# Designing a minibinder for gluconokinase

The target was gluconokinase from Gammaproteobacteria.

Target sequence: MSDTKKIHHVFILMGVSGSGKSAVARGIAQKTGAAFLDGDFLHPRANINKMSDGHALNDSDRLPWLKALSDAIFAMQRTNSVSLIVCSALKKKYRDILRNGNQHSVIFLS

Starting binder sequence: SNEEEREKFVDKIVKNLGVTDKKKRKKIRKKLMKKLKNFEFGEGIDFSDIDLDVVEVLIEELL

Backbone model:
């Protein structure tokens, strides 16, 4: 609660998924009390199967994942003052999709 | 210069946080300037070079 507009923040650490940095980021969230999400867990099953088969995802494959991630960002900023999401690298057009409707809450870090 | 680039980088971060409390903004800026004191801004440097210790400072100060 605040008499001024308080922005809840969602930090997105890109390009760290599946690395030692992802584990450190989880530890930081636990230490500080920030909410934590591994954003790559939001891939639909079809994407998970395609990647397990050694195939790269295309933009069409990523759209449902980006929508789910955008909804998660929205939900997390409503319920947490600070959230930390780790995920795979995001090119600019994907970052623009995630900013839509979340403009002031989302900060991308690599 | 590296010092100028550090100041621009920190000011961009602090500006994007949307923190209205002037005292809190000053504290965050001071901590980030200190954490990035030895950070070298060179070719290809952007947010991808941010130390996780910097992320921890941001989270601690915003909570």
């Amino acid at each position: 609660m605040s008499d001024t507009k308080k922005i809840h923040h969602v930090f997105i650490l890109m390009g760290v998924s599946g690395s030692g940095k992802s584990a450190v980021a989880r530890g930081i969230a636990q230490k500080t009390g920030a909410a934590f999400l591994d954003g790559d867990f939001l891939h639909p099953r079809a994407n998970i199967n395609k990647m397990s088969d050694g195939h790269a995802l295309n933009d069409s494959d990523r759209l449902p994942w980006l929508k789910a991630l955008s909804d998660a960002i929205f939900a997390m900023q409503r319920t947490n003052s600070v959230s930390l999401i780790v995920c795979s690298a995001l090119k600019k057009k994907y970052r623009d999709i995630l900013r839509n409707g979340n403009q002031h809450s989302v900060i991308f870090l690599s | 210069s590296n010092e100028e680039e550090r100041e621009k980088f920190v000011d961009k971060i602090v500006k994007n946080l949307g923190v209205t409390d002037k005292k809190k903004r000053k504290k965050i800026r001071k901590k980030l300037m200190k954490k990035l004191k030895n950070f070298e801004f060179g070719e290809g440097i952007d947010f991808s070079d941010i130390d996780l210790d910097v992320v921890e400072v941001l989270i601690e100060e915003l909570l």

Every structure and binding effect described here was predicted by computation rather than measured.

## The binder's loops and flanking helices

The first candidate, L17->A/F47->E/S48->A/L58->A, was computed to be unfavorable relative to the starting design. Neither could be placed reliably on the target, so contacts could not explain the difference. The start remained the template, the best design so far and the basis of the next candidate.

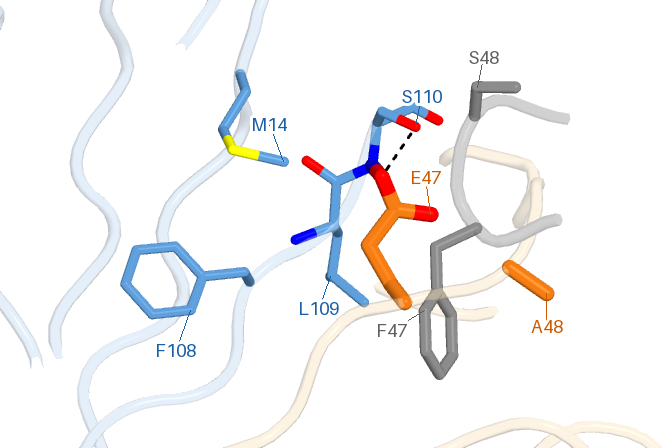
F47->E and S48->A near target M14, F108, L109 and S110, with old side chains gray, new ones orange and target residues blue. Throughout, dashed lines are the polar contacts of just the one model drawn; the description keeps to bonds found in a majority of the models.

S48->T was predicted to be neutral. The loop threonine, a methyl group larger than serine, only grazed target S110, and it was not kept.

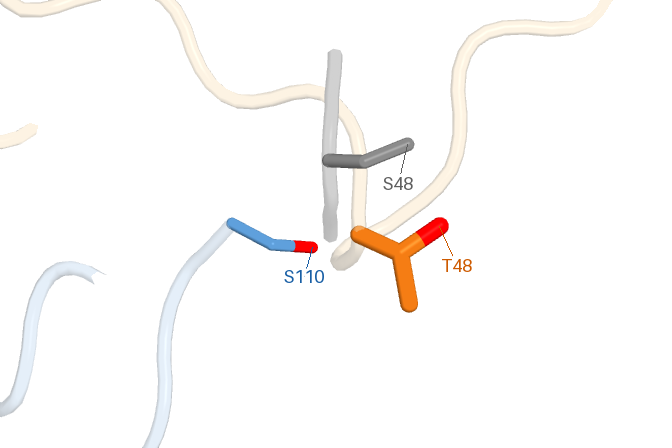
S48->T beside target S110.

N16->A/F47->E/S48->E/L63->N proved superior by the score and became the template. Where no reliable pose had existed, the binder's terminal N63 now hydrogen-bonded to the backbone of target T32 and lay against target V82. Binder A16 brushed target H104 and I107, binder E48 brushed target K21, and binder E47 made no lasting contact. An amide suits an exposed backbone group, but no single substitution could be credited.

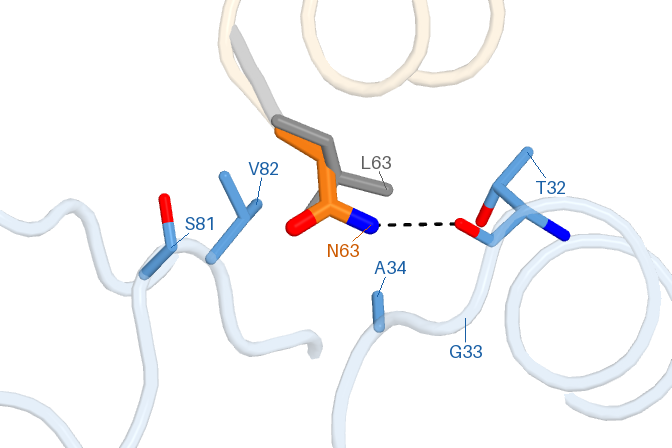
L63->N among target T32, G33, A34, S81 and V82.

## Helix 3 and its surroundings

I59->F was predicted to be strongly deleterious and was discarded. From helix 3, the isoleucine had nestled among target F11, T32, A34, V82 and L84, whereas the phenylalanine left the binder without a dependable pose. This largely nonpolar pocket was probably too tight for a rigid ring.

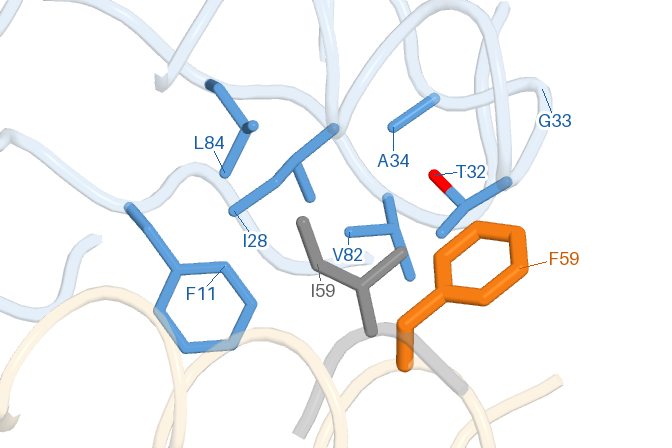
I59->F amid target F11, I28, T32, G33, A34, V82 and L84.

F9->Y, in helix 1, was computed to be favorable and joined the template. Neither ring touched the target consistently, although binder E48 gained a contact with target V16. Any benefit of the added hydroxyl was presumably indirect.

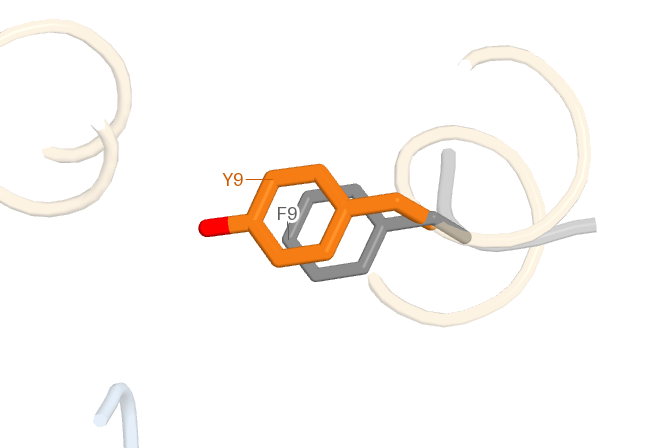
F9->Y, with no target residue close enough to draw.

L58->M was far inferior by the score, so leucine stayed. It had rested on F11 in a target strand, and with methionine the pose became uncertain. Both are hydrophobic, which suggested that leucine's branched, less flexible shape mattered.

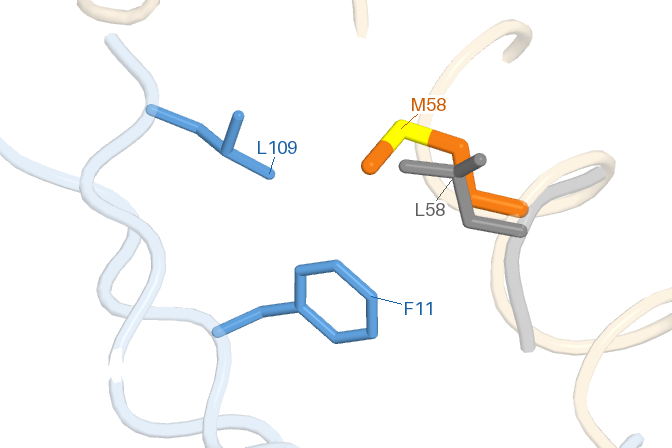
L58->M near target F11 and L109.

E60->S was computed to be unfavorable and was dropped. Both side chains only skimmed target T32, but the contact with target L13 passed from binder V55 to binder D51. Serine is a poorer helix former and may have unsettled helix 3.

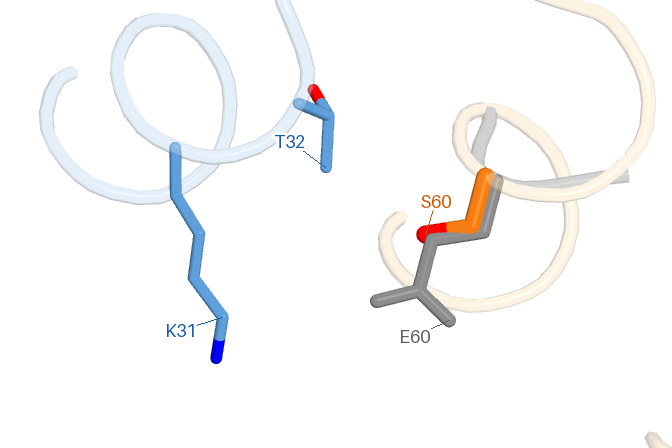
E60->S beside target K31 and T32.

For L52->A, the prediction was strongly deleterious, and the template stood. The leucine had covered K21, V24, A25 and I28 on the target's helix, while the alanine candidate had no reliable placement. A methyl group probably could not fill that space.

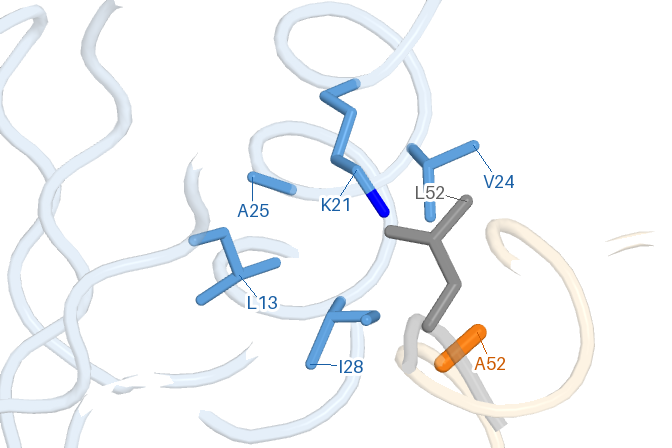
L52->A facing target L13, K21, V24, A25 and I28.

E60->L was predicted to be neutral and was not adopted. Leucine leaned on target T32 more fully than glutamate had, but binder I59 lost touch with target L84. Together with the serine result, this suggested that a helix-favoring residue mattered more here than charge.

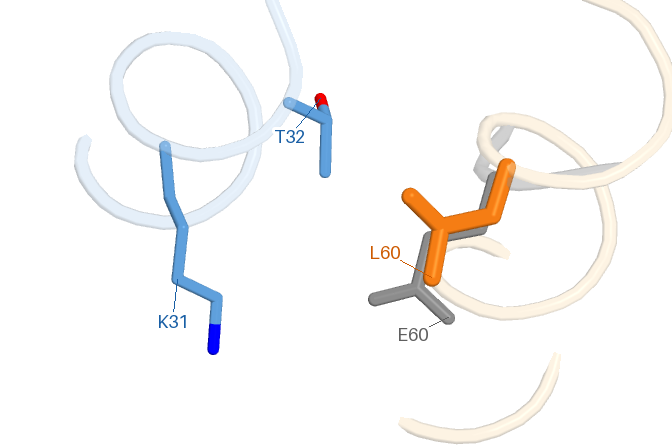
E60->L beside target K31 and T32.

D51->S was predicted to be beneficial and was carried forward. Serine kept aspartate's packing against target L109 and S110 but not its hydrogen bond to the S110 backbone, and binder V54 now reached target L109. Binder D46 lost its salt bridge to target K21, and binder E48 its contact with target V16. A small, uncharged residue may have let helix 3 settle better against the nonpolar strand, outweighing those losses.

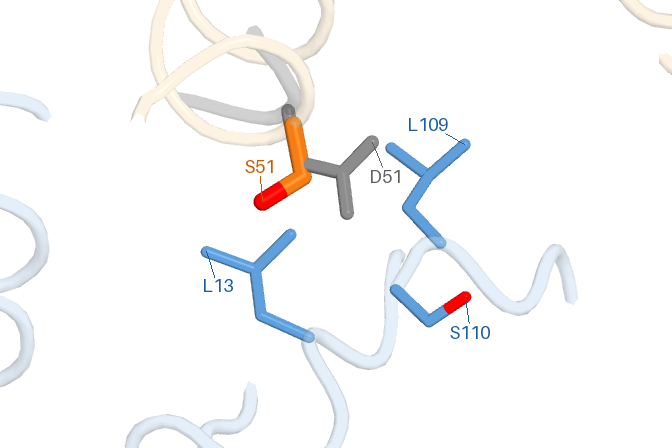
D51->S near target L13, L109 and S110.

## Contacts along the target's strands and helix

G18->Q/I50->H/S51->H/E56->K was computed to be highly unfavorable and was set aside. It had no trustworthy pose. In the template, the backbone of binder G18 had hydrogen-bonded to target H104, and binder I50 had made no steady contact. Binder S51 had fitted against target L109 and S110, while binder E56 had packed on target I28 and formed a salt bridge with target K31. Lysine may have repelled K31, and histidine may have crowded position 51, but the effects could not be separated.

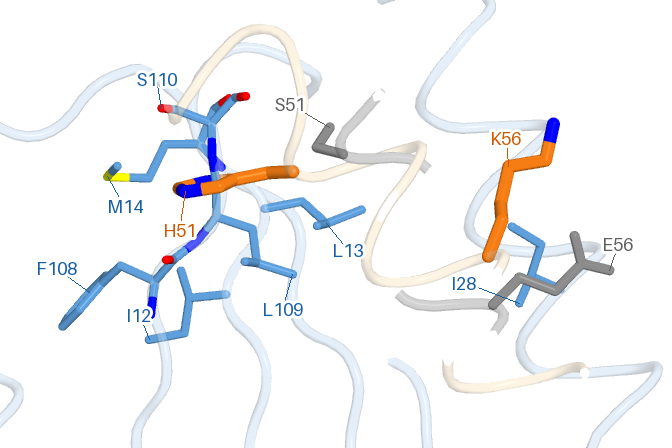
S51->H and E56->K, laid onto the template's pose, with target I12, L13, M14, I28, F108, L109 and S110.

L58->M, now made on the template carrying S51, was far inferior by the score and was rejected. Methionine touched target F11, as leucine had. However, binder V55 traded target F11 for L84, and binder A16 lost its backbone hydrogen bond to target H104. In both backgrounds, methionine appeared to disturb the binder's overall seating.

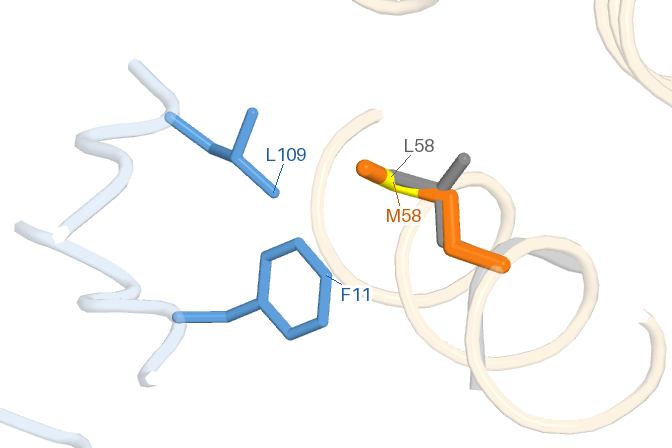
L58->M near target F11 and L109.

The prediction for I13->L/G18->T/L52->I/E56->D was strongly deleterious, leaving the template unchanged. No dependable pose remained. Binder I13 had only grazed target L109, but the other substitutions altered the glycine bonded to target H104, the leucine on the target's helix and the glutamate paired with target K31. Threonine restricts a loop more than glycine, isoleucine branches nearer the backbone than leucine, and aspartate has less reach than glutamate. Any of these could have contributed.

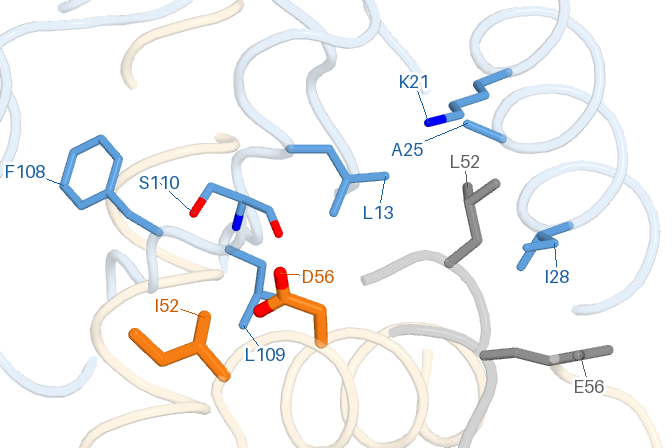
L52->I and E56->D, laid onto the template's pose, with target L13, K21, A25, I28, F108, L109 and S110.

L17->N, in helix 1, was computed to be very unfavorable and was not retained. Leucine had packed against target F11 and made a backbone hydrogen bond to target H9, whereas asparagine merely brushed target H9 and I107. Binder A16 also lost its bond to target H104. New contacts from binder D46, E48 and N63 to target K21, G15 and S81, respectively, did not compensate. A polar amide was probably a poor partner for the F11 ring.

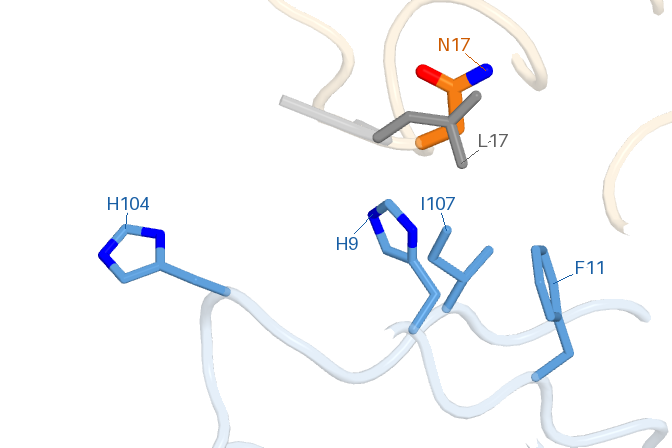
L17->N among target H9, F11, H104 and I107.

N38->D was predicted to be neutral, and the template kept asparagine. Neither residue at this loop position engaged the target steadily, consistent with the added charge mattering little.

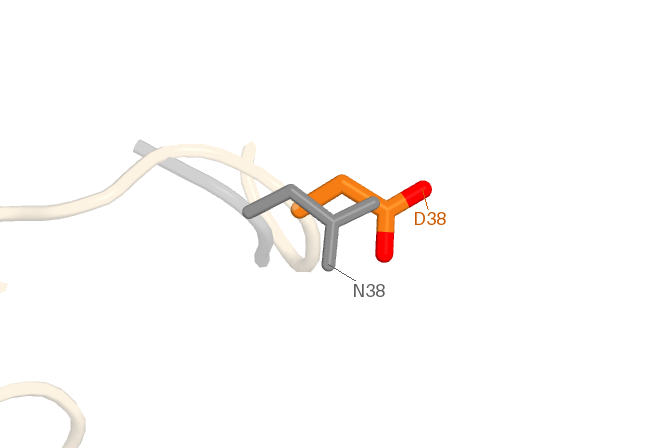
N38->D, with no target residue close enough to draw.

By the score, L62->F was much inferior, and it was discarded. Leucine in helix 3 had touched target H9 and F11, but phenylalanine kept only H9. The backbone hydrogen bonds from binder A16 and L17 to target H104 and H9 vanished, although binder D46 paired with target K21 and binder E48 reached target G15 and V16. The larger ring may have displaced helix 1 from the strand edge.

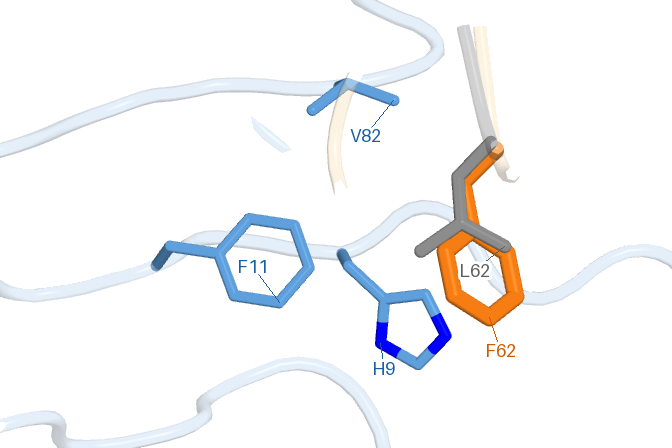
L62->F near target H9, F11 and V82.

A16->H/E48->S/V55->A/N63->L was predicted to be severely deleterious and was not kept. Binder H16 hydrogen-bonded to the backbone of target V106, replacing the bond from A16 to target H104. Binder position 48 left target K21 and only skimmed target F108 and S110. Binder A55 retained target L109 but lost valine's contacts with target F11 and L13. Binder L63 packed against target T32, G33 and V82 without asparagine's hydrogen bond. Thinner packing at position 55 was a plausible cause, though it was never tested alone.

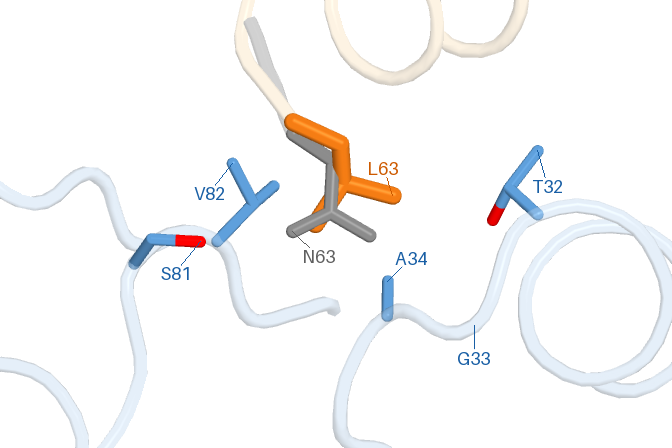
N63->L among target T32, G33, A34, S81 and V82.

## What gluconokinase wants from a binder

The best design carried F9->Y/N16->A/F47->E/S48->E/D51->S/L63->N. It was far superior to the start by the score, and its interface was predicted with confidence.

Best binder sequence: SNEEEREKYVDKIVKALGVTDKKKRKKIRKKLMKKLKNFEFGEGIDEEDISLDVVEVLIEELN

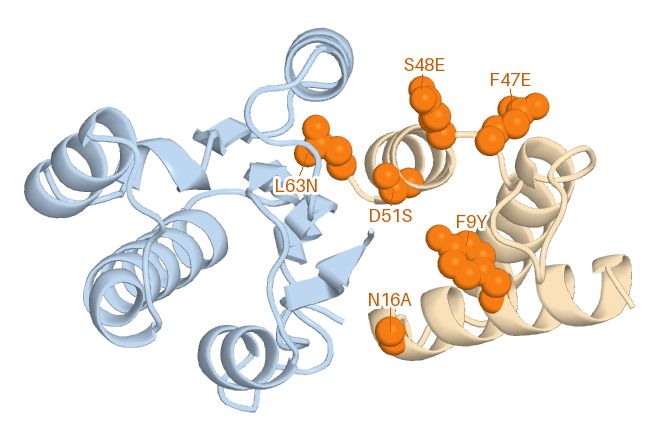
The whole complex, with the target pale blue, the binder pale orange and side chains that differ from the start as orange spheres.

The predictions favored closely fitting aliphatic side chains, mostly on helix 3. Binder L52 covered the target's helix, binder I59 filled the pocket beside target V82 and L84, and binder L17, L58 and L62 gathered around target F11. Binder V54 and V55 added packing on target L109, where a small, uncharged S51 was preferred to aspartate.

Polar contacts bordered this core, with less direct evidence for each. The binder's backbone at positions 16 to 18 bonded to target H9 and H104, binder E56 paired with target K31, and binder N63 bonded to the backbone of target T32.

The predictions argued against phenylalanine at binder positions 59 and 62, methionine at 58, alanine at 52, asparagine at 17 and serine at 60. They favored preserving the fit around target F11 and the adjoining backbone hydrogen bonds over gaining peripheral contacts such as the salt bridge to target K21.